The target is 4a-hydroxytetrahydrobiopterin dehydratase from unclassified Pelagibacteraceae.

Target sequence: MEDWPKDQQGRLSKVFTFKNYRKSFAFVSQVAMLAEKKNHHPEIILDYGKVTISLISHDVQKITERDLELATQIDKIYSA

Starting antibody Fv, numbered sequentially along each chain: VH: EVQLVESGGVVVQPGGSLRLSCAASGFTSIVYMMSWVRQAPGKGLEWVSLILIVLGSTYYADSVKGRFTISRDNSKNSLYLQMSSLRAEDTALYYCASEYMESDENELYFNDVWGKGTTVTVSS VL: DIQMTQSPSSLSASVGDRVTITCQASQVDDGDLNWYQQKPGKAPKLLIYDVDELQTGVPSRFSGSGSGTDFTFTISSLQPEDIATYYCQQESKELWTFGPGTKVDIK

Computed backbone of the complex, before any changes:
Amino acid sequence: MEDWPKDQQGRLSKVFTFKNYRKSFAFVSQVAMLAEKKNHHPEIILDYGKVTISLISHDVQKITERDLELATQIDKIYSA
Amino acid sequence: EVQLVESGGVVVQPGGSLRLSCAASGFTSIVYMMSWVRQAPGKGLEWVSLILIVLGSTYYADSVKGRFTISRDNSKNSLYLQMSSLRAEDTALYYCASEYMESDENELYFNDVWGKGTTVTVSS
Amino acid sequence: DIQMTQSPSSLSASVGDRVTITCQASQVDDGDLNWYQQKPGKAPKLLIYDVDELQTGVPSRFSGSGSGTDFTFTISSLQPEDIATYYCQQESKELWTFGPGTKVDIK
């Protein structure tokens, strides 16, 4: 339950690190499946051993409960 | 199942050029990395090059850097190795290999797949 | 550059024996270590990834362990179909290195 910092655009943005590309790719795949299930889609930037997730509710251009709920679930995927 | 079939291996003169191809099929899985690994006659495995899928980054063993180029054609699901300035020590069986994951309900699991290889012989 | 060594270079053992192969990296790396099996005349096959994770479909008699620069691969009860050469492989972002291999035979 760690807060996500805001980026320069006011989005919730968090960097997740991994041992190798396989683990980062698996995490991206799990986040994408979650996002599709919740019908709320973050920006996902995949790099070798690093994933940056950024969240905002584009329809209202600010952070809403959808963003906070998804951020919490993404943190659970990472910690599992 | 994902299957890999290499082609293009021939006898070639030192200093020559050659392009190897690897055709991938059976795409019910998510491929995240493809590579070339070679094995000289009677020797161990030697990594040559890899490409990270989606990211597109390419990496090379020091022994081939500047002489070999790995590339992928997404429309044909094919991996290539463009070889130039070939040397006798490049003689080997060249394998195409891939790492992929499959989703079964809520679980991801990883696997690898290798082709049977294509032989490159660099001989005067 | 990371150099990998393996011990022994070859071994001969009886069916049912416990077999241990060691792999040593020349320096600690943040990447991962994998183990591959190559049967005679065949392409290699991944057995163990991330030091100790068994690949899907690999029998439980195979295991891996280790940390830092020292890694171990074990076959708890050698079977005839385990005749092969075994390679450790260090995986990191820009550095992919196979060990020299260990040939395992049945005696």

All structures and binding effects here are computational predictions, with no experimental measurements behind them.

The first variant changes heavy-chain Leu52 to Ile, heavy-chain Ser103 to Asn and light-chain Tyr49 to Ala, and it scores far below the starting design. Originally, Leu52 rests against target Tyr21 and Tyr48, Tyr49 lies against target Arg22, and Ser103 only grazes target Met33. The variant cannot be placed reliably, so its contacts are unknown. The starting design remains the current lead.

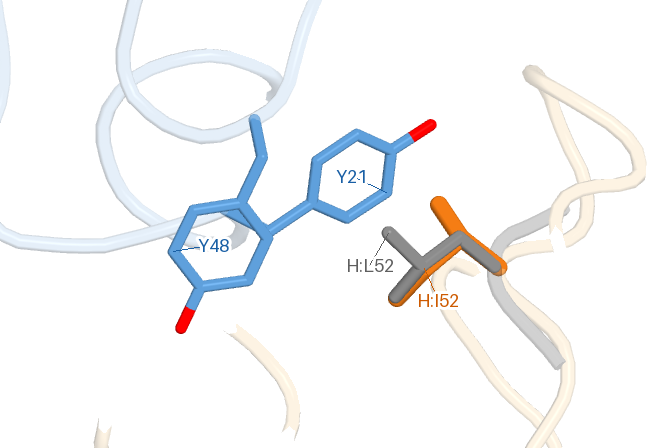
Heavy-chain Leu52 to Ile, overlaid on the earlier pose near target Tyr21 and Tyr48, with the old side chain gray, the new one orange and target residues blue. Here and below, any dashes link polar atoms that lie close in one sampled model; some don't hold up in repeat predictions, and the text doesn't count them.

Changing heavy-chain Ser103 to Val and light-chain Val51 to Thr leaves the ranking about the same. Valine gives CDR-H3 a hydrophobic contact with target Met33, while position 51 loses its faint touch on target Lys19. Neither change is kept.

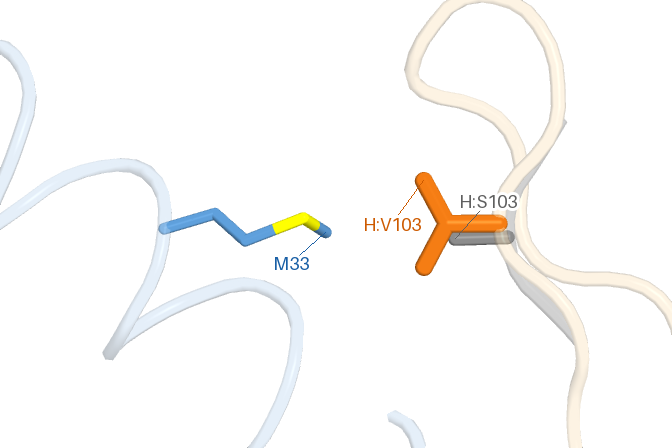
Heavy-chain Ser103 to Val, beside target Met33.

With heavy-chain Leu55 to Met and light-chain Asp50 to Glu, the predicted effect is neutral. Methionine keeps leucine's contacts with target Tyr21 and Asp47 and also reaches Tyr48. Glutamate preserves the hydrogen bond to target Asn20 and the salt bridges to Arg22 and Lys23, so both swaps appear conservative.

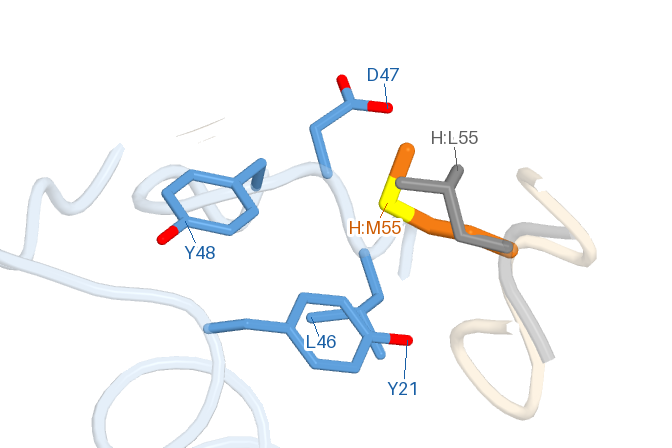
Heavy-chain Leu55 to Met, with target Tyr21, Leu46, Asp47 and Tyr48.

Heavy-chain Tyr32 to Phe, paired with light-chain Leu95 to Ser, scores level with the current lead. Either ring sits against target Tyr21, Arg22 and Phe25, suggesting that the hydroxyl is dispensable, and position 95 stays off the target. Heavy-chain Glu99 and light-chain Glu91 gain salt bridges to target Arg22, without a net benefit.

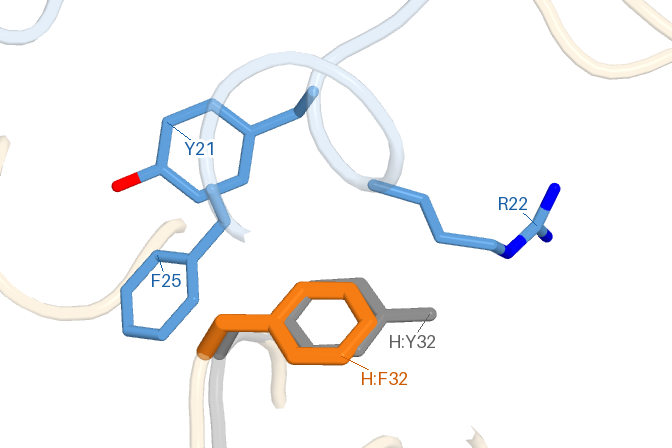
Heavy-chain Tyr32 to Phe, with target Tyr21, Arg22 and Phe25.

Next, light-chain Asp30 to Glu, Asp32 to Glu and Ser92 to Tyr produce no clear predicted gain or loss. Glu32 retains the bonds to target Asn20 and Arg22 but lets go of Lys19, which position 30 still only skims. Tyr92 loses serine's slight contact with target Tyr48. Heavy-chain Leu55 and Leu108 pick up contacts, perhaps in compensation.

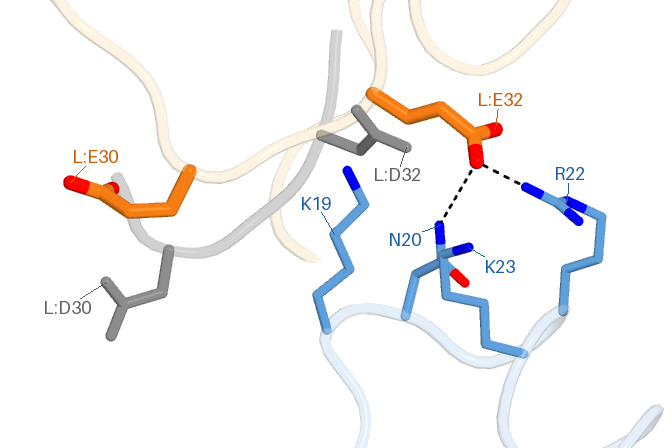
Light-chain Asp32 to Glu and Asp30 to Glu, with target Lys19, Asn20, Arg22 and Lys23.

A variant with heavy-chain Leu52 to Trp, heavy-chain Phe110 to Glu and light-chain Asp50 to Tyr is predicted to destabilize the complex severely. No trustworthy pose emerges. Tryptophan may crowd target Tyr21 and Tyr48, glutamate removes a ring that lay against target Arg22 and Ala26, and tyrosine cannot replace the salt bridges to target Arg22 and Lys23. Any of these could be responsible.

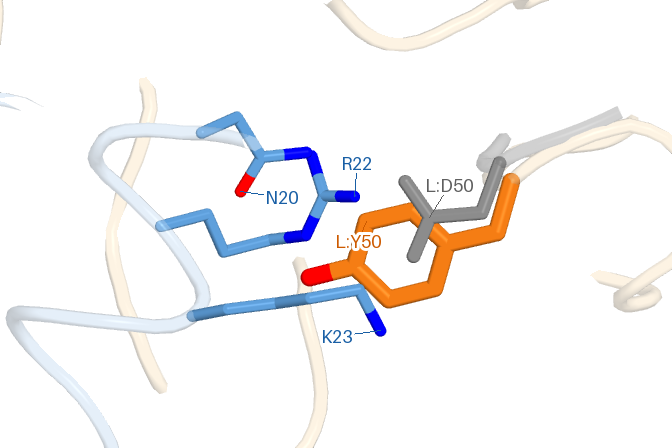
Light-chain Asp50 to Tyr, overlaid on the earlier pose near target Asn20, Arg22 and Lys23.

Heavy-chain Ile30 to Leu and Met101 to Phe together give a predicted gain. Leucine keeps the CDR-H1 contact with target Phe25. In CDR-H3, phenylalanine covers target Phe25 and Ala26 as methionine did, and extends to Arg22. A flat ring plausibly suits this helical face, though the two changes cannot be judged separately. Both are carried into the new current lead.

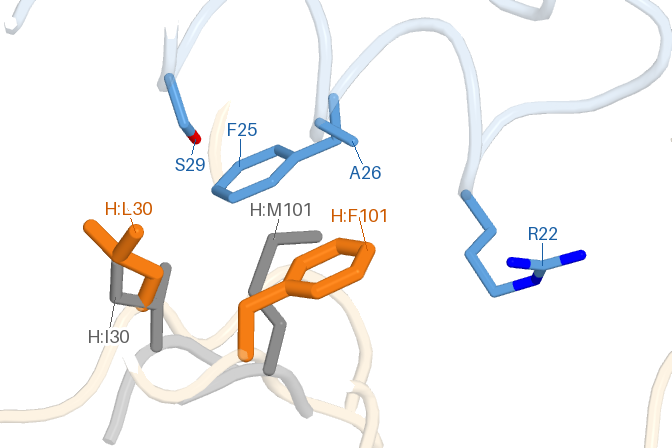
Heavy-chain Met101 to Phe and Ile30 to Leu, with target Arg22, Phe25, Ala26 and Ser29.

Adding heavy-chain Asn111 to Lys and light-chain Gly31 to Ser barely moves the ranking. Position 111 has no lasting contact in either form. Ser31 turns a glancing approach into a backbone hydrogen bond with target Lys19, which apparently adds little.

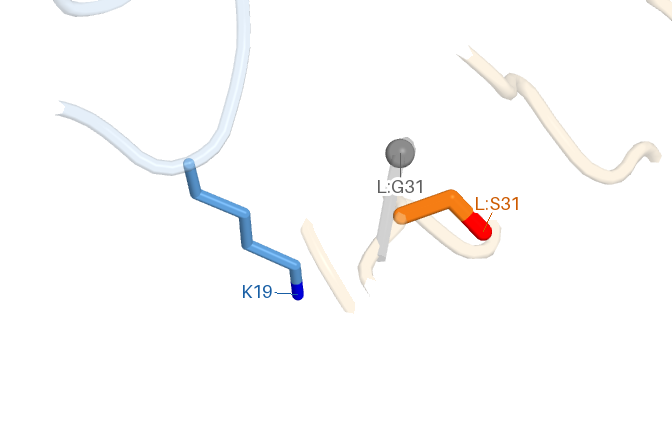
Light-chain Gly31 to Ser, beside target Lys19.

The combination of heavy-chain Tyr32 to Asp, heavy-chain Leu52 to Phe and light-chain Asp30 to Thr ranks worse. Asp32 stays near target Tyr21 and Phe25 but loses Arg22, and a small charged group is probably a poor partner for those rings. Phe52 adds target Tyr48 to its Tyr21 contact, and position 30 remains marginal. Salt bridges from heavy-chain Glu99 and light-chain Glu91 to target Arg22 do not rescue the variant.

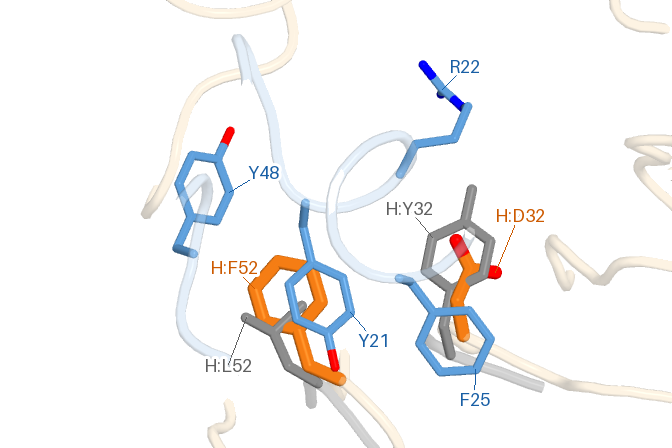
Heavy-chain Tyr32 to Asp and Leu52 to Phe, with target Tyr21, Arg22, Phe25 and Tyr48.

For light-chain Asp30 to Asn, Ser92 to Thr and Lys93 to Leu, the predicted effect is negative. In the current lead, positions 92 and 93 of CDR-L3 make backbone hydrogen bonds with target Tyr48. These disappear, and Leu93 instead leans on target Asn20, Tyr48 and Gly49, possibly a poor exchange. Asn30 still just brushes target Lys19.

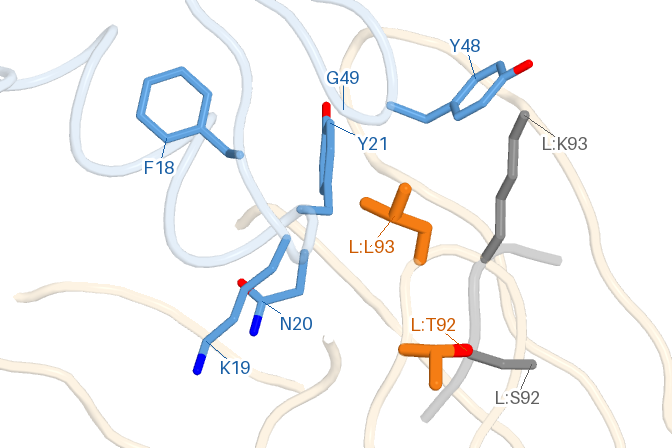
Light-chain Lys93 to Leu and Ser92 to Thr, with target Asn20, Tyr48, Gly49 and their neighbors.

Light-chain Asp32 to Leu with Asp50 to Glu scores about even with the current lead. Leucine gives up the bonds to target Asn20 and Arg22, and Glu50 keeps its salt bridge to Arg22 while losing Lys19 and Lys23. Heavy-chain Glu99 and light-chain Glu91 again engage target Arg22, so the acidic residues may be able to substitute for one another.

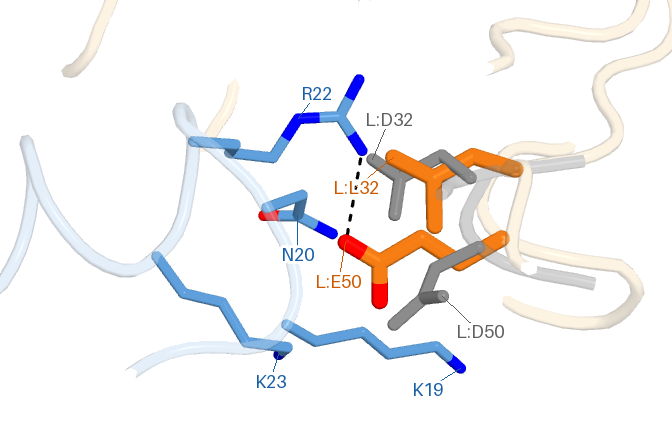
Light-chain Asp50 to Glu and Asp32 to Leu, with target Lys19, Asn20, Arg22 and Lys23.

Heavy-chain Tyr32 to Phe, heavy-chain Ser103 to Val and light-chain Asp32 to Thr are together predicted to stabilize the complex. Phe32 keeps target Tyr21, Arg22 and Phe25, Val103 settles against target Met33, and heavy-chain Leu108 reaches target Ser29. Thr32 gives up aspartate's bonds, but heavy-chain Glu99 now pairs with target Arg22 and light-chain Asp50 hydrogen-bonds to target Asn20. Both heavy-chain changes appeared earlier in neutral variants, so the gain may depend on the combination or on the preceding lead. All three enter the current lead.

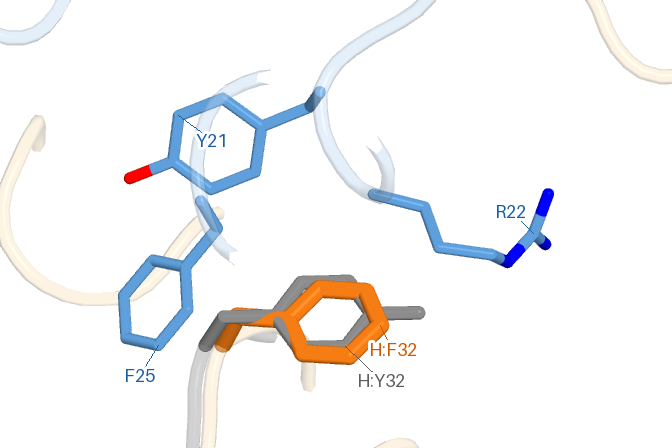
Heavy-chain Tyr32 to Phe, with target Tyr21, Arg22 and Phe25.

Heavy-chain Leu52 to Ile with light-chain Asp50 to Glu brings a large predicted loss. Isoleucine still meets target Tyr21 and Tyr48, Glu50 loses only target Lys23, and heavy-chain Leu108 slips off target Ser29. That hardly explains so steep a drop. Glu50 was tolerated twice, whereas Ile52 also appeared in the poorly ranked first variant, so suspicion falls on isoleucine's branching next to the backbone.

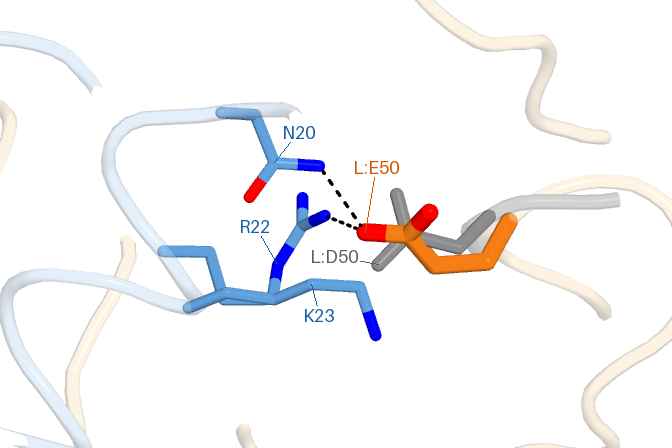
Light-chain Asp50 to Glu, with target Asn20, Arg22 and Lys23.

With heavy-chain Leu30 to Lys and Glu99 to Lys, the design ranks far worse. Lys30 largely withdraws from target Phe25, and Lys99 forfeits the salt bridge to target Arg22. Lost hydrophobic contact and positive charge near a basic patch probably both count against it.

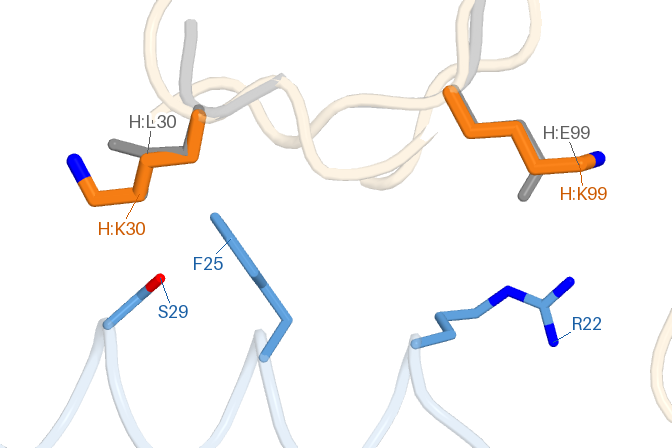
Heavy-chain Leu30 to Lys and Glu99 to Lys, with target Arg22, Phe25 and Ser29.

Changing heavy-chain Phe32 to Ala, light-chain Glu91 to Ile and light-chain Ser92 to Glu has a strongly negative predicted effect. Alanine keeps target Phe25 but loses Tyr21 and Arg22. Ile91 cannot form the salt bridge to target Arg22, and Glu92 loses a light touch on target Tyr48. Stripping both a ring and a countercharge from that arginine is the likely cost.

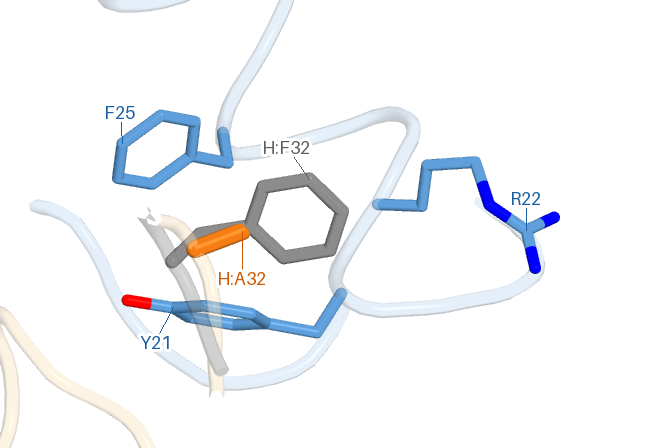
Heavy-chain Phe32 to Ala, with target Tyr21, Arg22 and Phe25.

Heavy-chain Phe32 to Leu with Asn106 to Thr scores below the current lead. Leucine reaches the same target Tyr21, Arg22 and Phe25, but may fit them less well than a ring. Thr106 remains peripheral, near target Gln30 and Met33, while heavy-chain Leu108 loses target Ser29 and Met33, so either change could contribute.

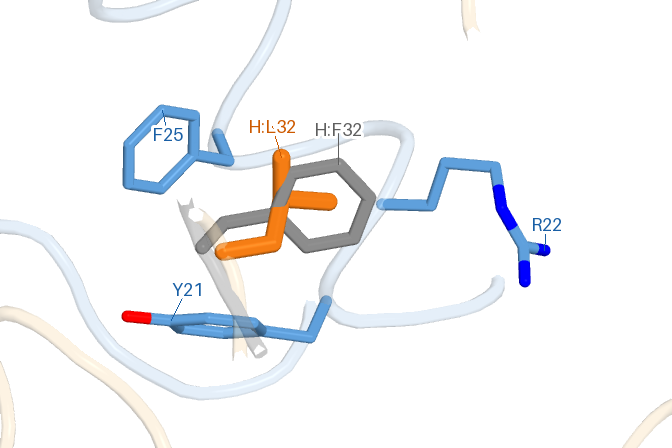
Heavy-chain Phe32 to Leu, with target Tyr21, Arg22 and Phe25.

The best design carries heavy-chain Ile30 to Leu, Tyr32 to Phe, Met101 to Phe and Ser103 to Val, plus light-chain Asp32 to Thr. It scores far above the start, and its interface is predicted with moderate confidence.

Final sequence: VH: EVQLVESGGVVVQPGGSLRLSCAASGFTSLVFMMSWVRQAPGKGLEWVSLILIVLGSTYYADSVKGRFTISRDNSKNSLYLQMSSLRAEDTALYYCASEYFEVDENELYFNDVWGKGTTVTVSS VL: DIQMTQSPSSLSASVGDRVTITCQASQVDDGTLNWYQQKPGKAPKLLIYDVDELQTGVPSRFSGSGSGTDFTFTISSLQPEDIATYYCQQESKELWTFGPGTKVDIK

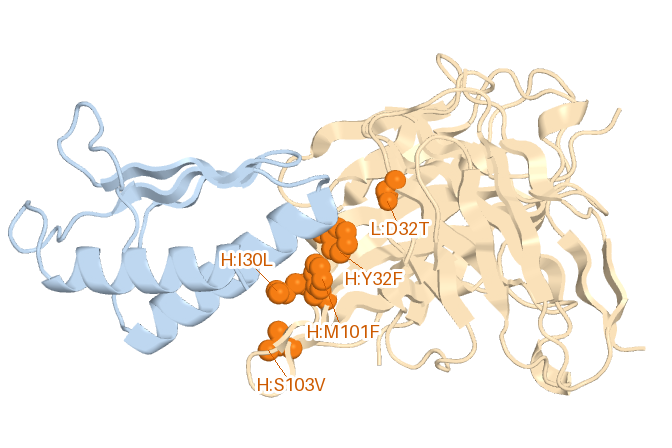
The final complex, with the target pale blue, the antibody pale orange and side chains that differ from the start as orange spheres.

The predictions favor hydrophobic coverage of the target helix from Tyr21 to Met33. Aromatic rings at heavy-chain 32 and 101 cover target Arg22 and Phe25, supported by heavy-chain Leu30 and Phe110, while heavy-chain Val103 and Leu108 reach target Met33. Heavy-chain 52, beside target Tyr21 and Tyr48, is best left as leucine, since every variant replacing it ranks worse.

They also favor acidic partners for target Arg22 and Lys23, supplied by heavy-chain Glu99 and light-chain Asp50, Glu53 and Glu91, although light-chain 32 need not be acidic. Light-chain Lys93 is worth keeping against target Tyr48. Since every change was tested alongside others, the warnings are inferences: avoid small or nonaromatic residues at heavy-chain 32, lysine at heavy-chain 30 or 99, and removing acids around target Arg22 without a substitute.